# Designing a minibinder for a Chryseobacterium strand surface

Exposed β-strands pose a particular chemical problem. Their backbone groups can hydrogen-bond to water as readily as to a partner, and here their side chains mix hydrophobic patches with charges of both signs. The target is an organic solvent tolerance-like N-terminal domain-containing protein from Chryseobacterium, and the binder is a 76-residue minibinder. All structures and changes in binding described here are predictions, not measurements.

Target sequence: MMNVKLLLGGVMITVSTLIFAQQKEDFFKIAGDSGVVNKKDSTVVYTGNVSFNSPNLTFNQAEKVIVDYRTNDVKIYRPKNLKLIELNELEKLGEKKQVDYMVFNTKTKKLTL

Starting binder: SPPAYRAIIRYTDPDGERREVRFAQESEGRLIDRLIAELAKILLGLPDPDDVDVDEIGEIVWSEDSDVEIEYRRLN

Each variant is built on, and compared with, the best design so far, called the current lead.

## Strand 3 and the residues around it

S63K changes binder Ser63, a loop residue that only grazes target Asp33 and Ser34. In this variant, the predicted bond with the target is about as strong as in the current lead, which stays in place. Lysine grazes the same residues and forms no salt bridge, so its charge apparently goes unused.

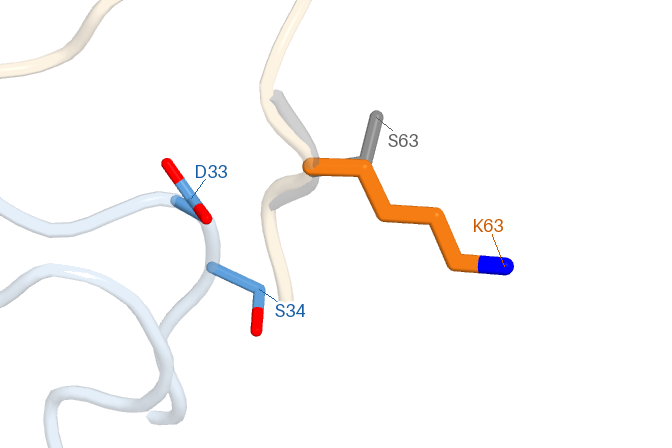
S63K beside target Asp33 and Ser34, with the old side chain in gray, the new one in orange and target residues in blue. Each close-up shows one of several predicted models, with close polar atoms joined by dashes; a bond that most other predictions lack is treated as absent in the text.

W62D and E69L come together. Binder Trp62, in strand 3, packs against target Ser34, Gly35, Val37 and Tyr46 and pairs its backbone with Gly35, while Glu69, in strand 4, rests on target Ala31. After these mutations, the binder is predicted to bind far more loosely. No reliable bound arrangement emerges. Replacing a large aromatic ring with a small charged group is the likelier cause, though neither mutation is tested alone.

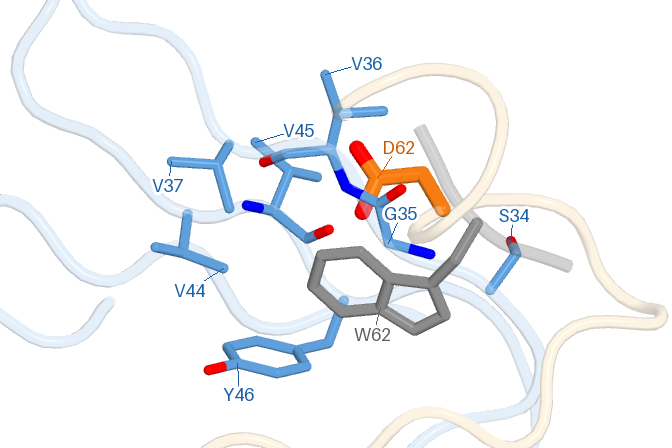
W62D laid onto the earlier design's pose, with target Ser34 to Val37 and Val44 to Tyr46.

The next variant combines V61S and E64S. Binder Val61 lies against target Val36, and Glu64 makes a backbone hydrogen bond to target Asp33 while holding a like charge near it. The predicted effect on binding is an improvement, and this variant becomes the current lead. The serines keep the packing and the backbone bond. Relief of repulsion from Asp33 is a plausible reason, but the mutations share the credit.

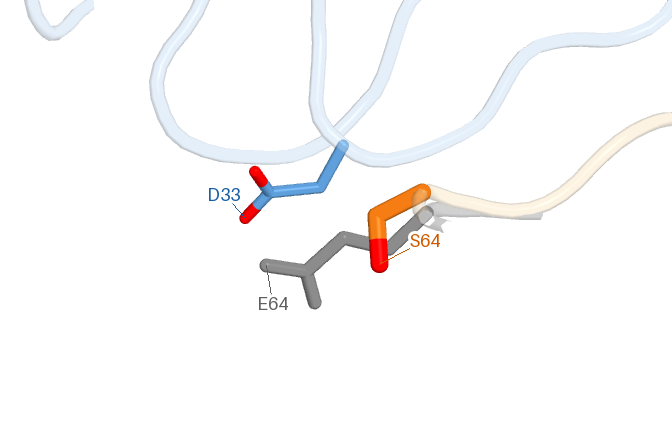
E64S next to target Asp33.

## Helix 1 over target Val37

I32E replaces binder Ile32, which packs from helix 1 onto target Val37, Ser42 and Tyr69. In silico, affinity declines steeply relative to the current lead. Glutamate reaches target Lys39 and hydrogen-bonds to Ser42, but leaves Val37 and Tyr69. The polar contact probably cannot repay the lost hydrophobic packing.

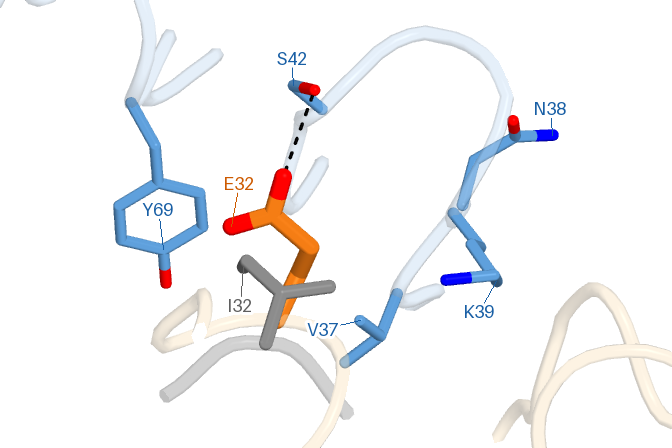
I32E among target Val37, Asn38, Lys39, Ser42 and Tyr69.

A turn along the helix, I36Y changes binder Ile36, which sits on target Val37 and Lys39. The modelled bond with the target is weaker than in the current lead. Tyrosine touches the same residues, but binder Leu35 and Ile60 lose Val37, and Gly58 loses its backbone bond to Lys39. The ring may be wedging its neighbours away.

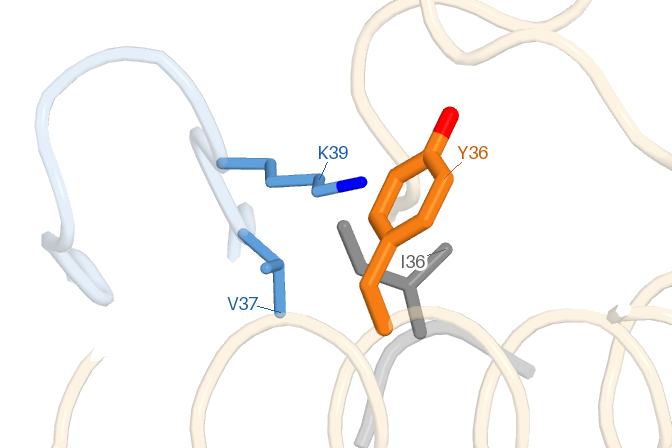
I36Y against target Val37 and Lys39.

I32V shortens binder Ile32, the residue spanning target Val37, Ser42 and Tyr69. After this mutation, the binder is expected to bind more loosely. Valine keeps Ser42 and Tyr69 but falls short of Val37. Together with the glutamate result, this suggests that the position needs both hydrophobic character and reach.

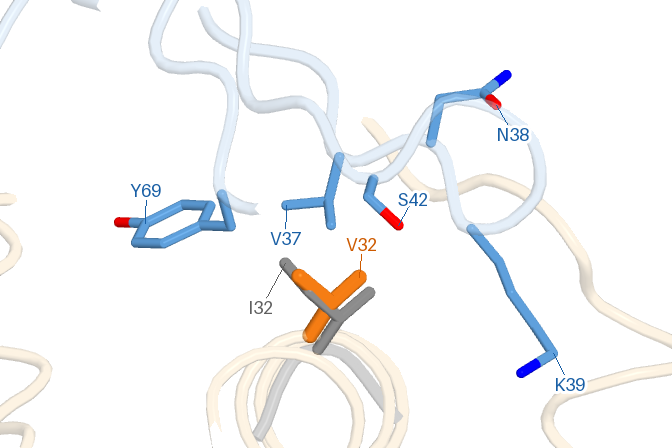
I32V with target Val37, Asn38, Lys39, Ser42 and Tyr69.

## The paired strands, their loops and the adjoining helix

E59Y is paired with N76S. Binder Glu59, in strand 3, packs on target Val36 and Asn38 and hydrogen-bonds to Asn38; the terminal Asn76 bonds to target Lys24 through its backbone. The computed effect on binding is neutral, and the current lead is retained. Tyrosine keeps only Val36, while serine adds a hydrogen bond to the Lys24 backbone. The loss and gain may cancel, or both may matter little.

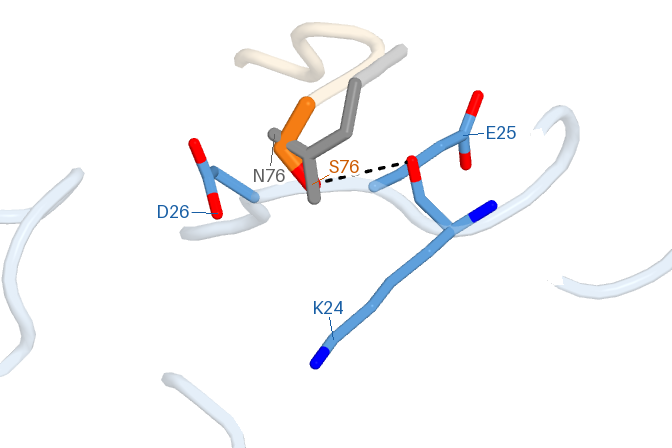
N76S near target Lys24, Glu25 and Asp26.

G58S adds a side chain to binder Gly58, a loop residue whose backbone bonds to target Lys39. In silico, affinity falls far below that of the current lead. The backbone bond survives, but binder Val54 trades its packing on Lys39 for a backbone hydrogen bond, and Glu59 loses its hydrogen bond to target Asn38. The loop may depend on a conformation that glycine adopts most easily.

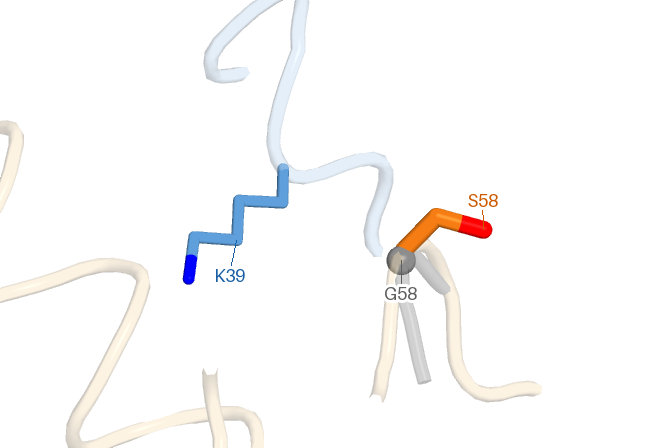
G58S beside target Lys39.

I36F and D55L both alter the surroundings of target Lys39. Binder Ile36 packs on it and on Val37, and Asp55 forms a salt bridge with it. The predicted bond with the target is much weaker in this variant. Phenylalanine keeps the packing partners, but Leu55 makes no lasting contact, and binder Asp33 also loses its salt bridge to Lys39. Lost charge pairing and crowding by the ring could both contribute.

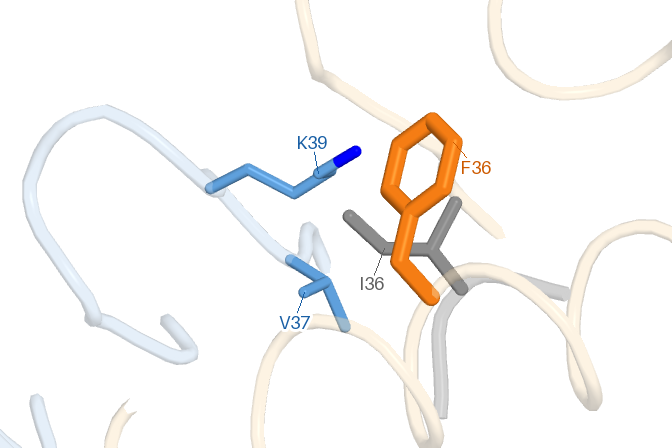
I36F with target Val37 and Lys39.

L39Y comes with L75T. Binder Leu39, in helix 1, just brushes target Val37, and Leu75, near the C-terminus, lies against target Glu25. After these mutations, the binder is predicted to bind much more loosely. The model finds no dependable placement for it. Tyrosine might disturb the binder's own packing, but these modest contacts do not explain so large a loss.

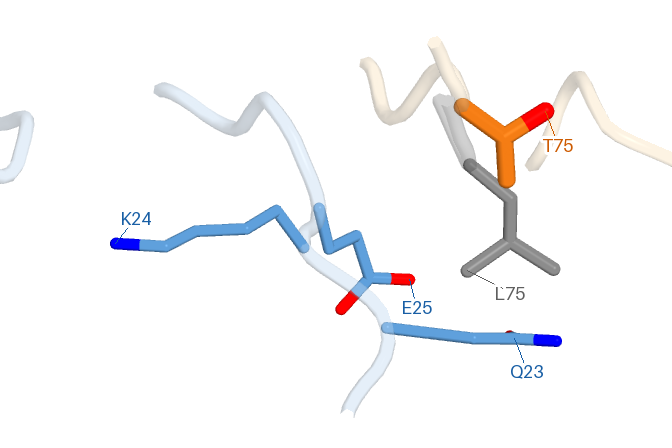
L75T laid onto the earlier design's pose, beside target Gln23, Lys24 and Glu25.

S61L enlarges binder Ser61, which rests on target Val36. The predicted effect on binding is a large reduction. The binder adopts a different pose, with leucine only skimming target Lys39. Since serine and valine both allow the original arrangement, leucine may be too long for this spot.

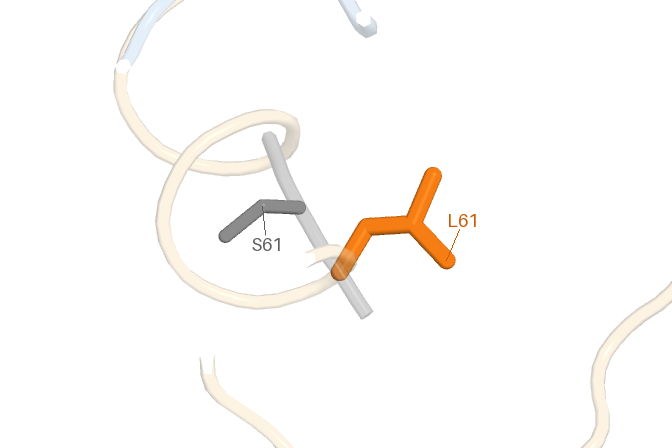
S61L with the old binder laid onto the new pose, and no target residue close enough to draw.

S61V and R73E restore valine opposite target Val36 and reverse a charge in strand 4, where binder Arg73 packs on target Glu25 and Phe27 and forms a salt bridge with Glu25. In silico, affinity drops sharply relative to the current lead. No trustworthy complex is obtained. The starting design accommodates Val61, so suspicion falls on placing glutamate beside the acidic Glu25 and Asp26, although R73E is not isolated.

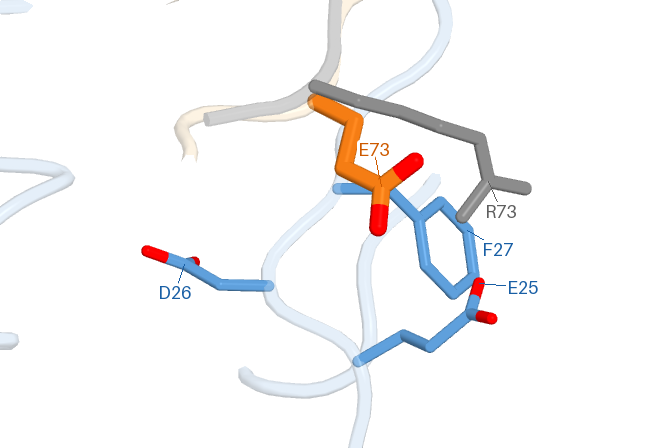
R73E with target Glu25, Asp26 and Phe27.

## Helix 1 and the loops at the rim

L31I and D67N change binder Leu31, in helix 1, and Asp67, in a loop; neither holds a persistent target contact in the current lead. The modelled bond with the target is stronger in this variant, which takes over as the current lead. Ile31 lightly touches target Tyr69, Asn67 stays clear, and binder Glu28 gains a salt bridge to target Lys107. A small repositioning may be responsible, but it cannot be assigned to either mutation.

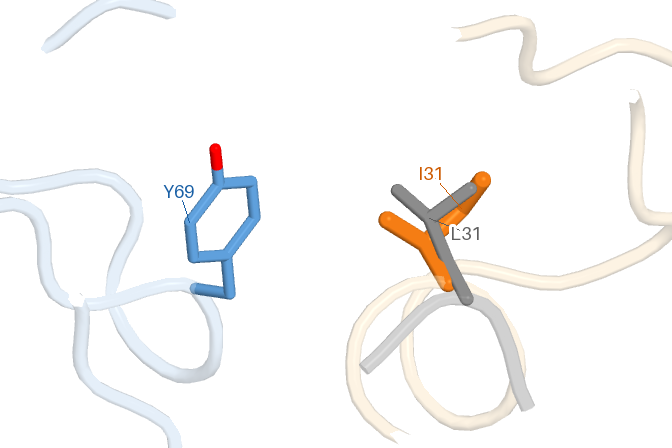
L31I near target Tyr69.

S63R returns to binder Ser63 and its glancing contact with target Asp33 and Ser34. After this mutation, the binder is predicted to bind more loosely. Like lysine earlier, arginine finds no salt bridge. The contacts do not explain why it fares worse.

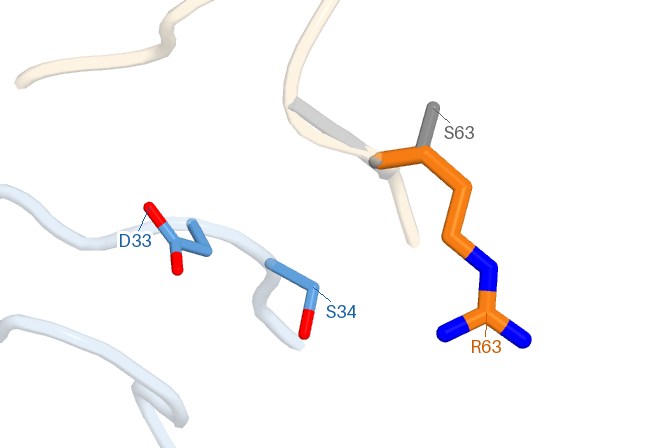
S63R beside target Asp33 and Ser34.

G29S changes binder Gly29, a loop residue just before helix 1 with no stable target contact. The predicted effect on binding is an improvement, and the variant becomes the current lead. Serine has no lasting contact either, and a few contacts with target Lys24 and Glu25 disappear. The interface offers no clear explanation; serine may steady the loop.

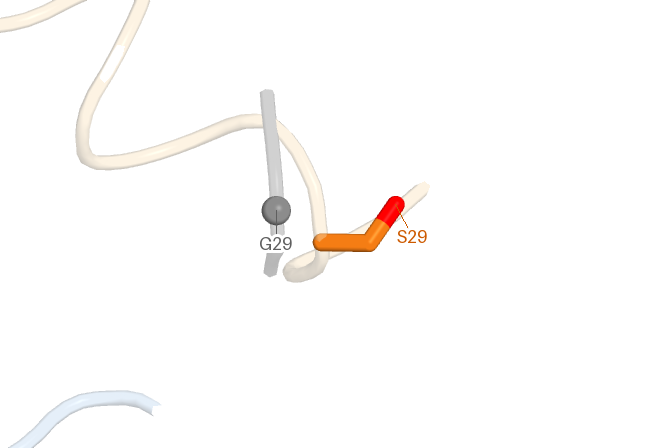
G29S, with no target residue near enough to be drawn.

D33L replaces binder Asp33, which forms a salt bridge from helix 1 to target Lys39. In silico, affinity declines relative to the current lead. Leucine packs on the lysine, and the loop spanning binder Val54 to Ile57 gains backbone hydrogen bonds to it, but Asp55 loses its salt bridge too. These contacts apparently cannot replace the charge pairing.

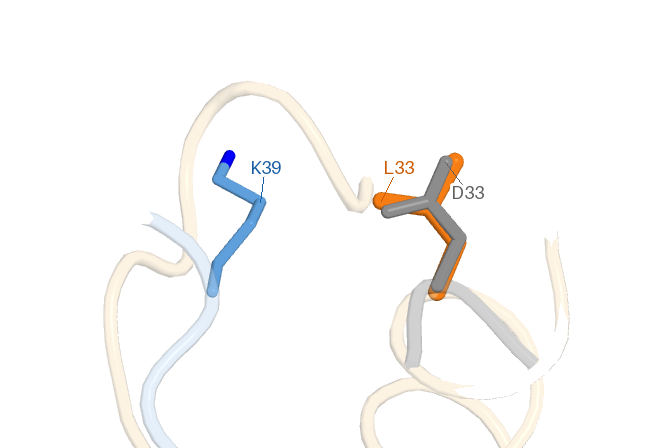
D33L against target Lys39.

## What the predictions favor

The best design carries G29S, L31I, V61S, E64S and D67N. It is predicted to bind far better than the starting binder, with a confidently modelled interface.

Final binder: SPPAYRAIIRYTDPDGERREVRFAQESESRIIDRLIAELAKILLGLPDPDDVDVDEIGEISWSSDSNVEIEYRRLN

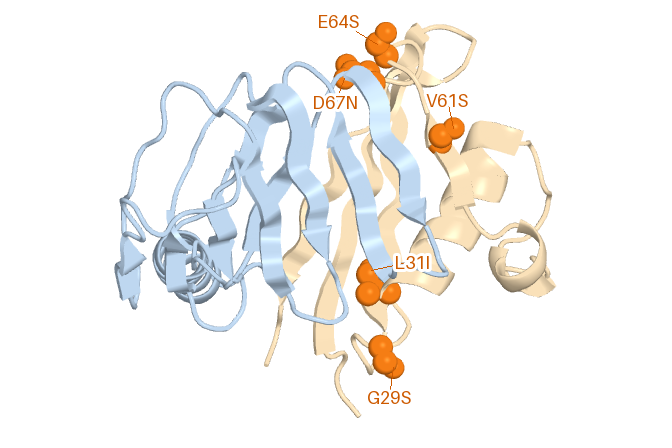
The final complex, with the target in pale blue, the binder in pale orange and side chains that differ from the start as orange spheres.

The predictions favor backbone pairing on two fronts: binder strand 3 and its flanking loops along target Asp33 to Lys39, and strand 4 along target Asp26 to Ile30. Binder Trp62 supplies a large aromatic surface against target Tyr46, and Tyr72 packs on target Phe28 and Tyr69. Over target Val37, isoleucine suits binder positions 32 and 36; a shorter or charged residue at 32, or a ring at 36, is disfavored.

Target Lys39 is best met by binder Asp33 and Asp55, with glycine kept at 58. Target Glu25 and Asp26 pair with binder Arg73 and Arg74. The favored designs have small, neutral side chains at binder positions 61 and 64, and avoid leucine at 61, arginine at 63 and acidic groups facing the target's own acids.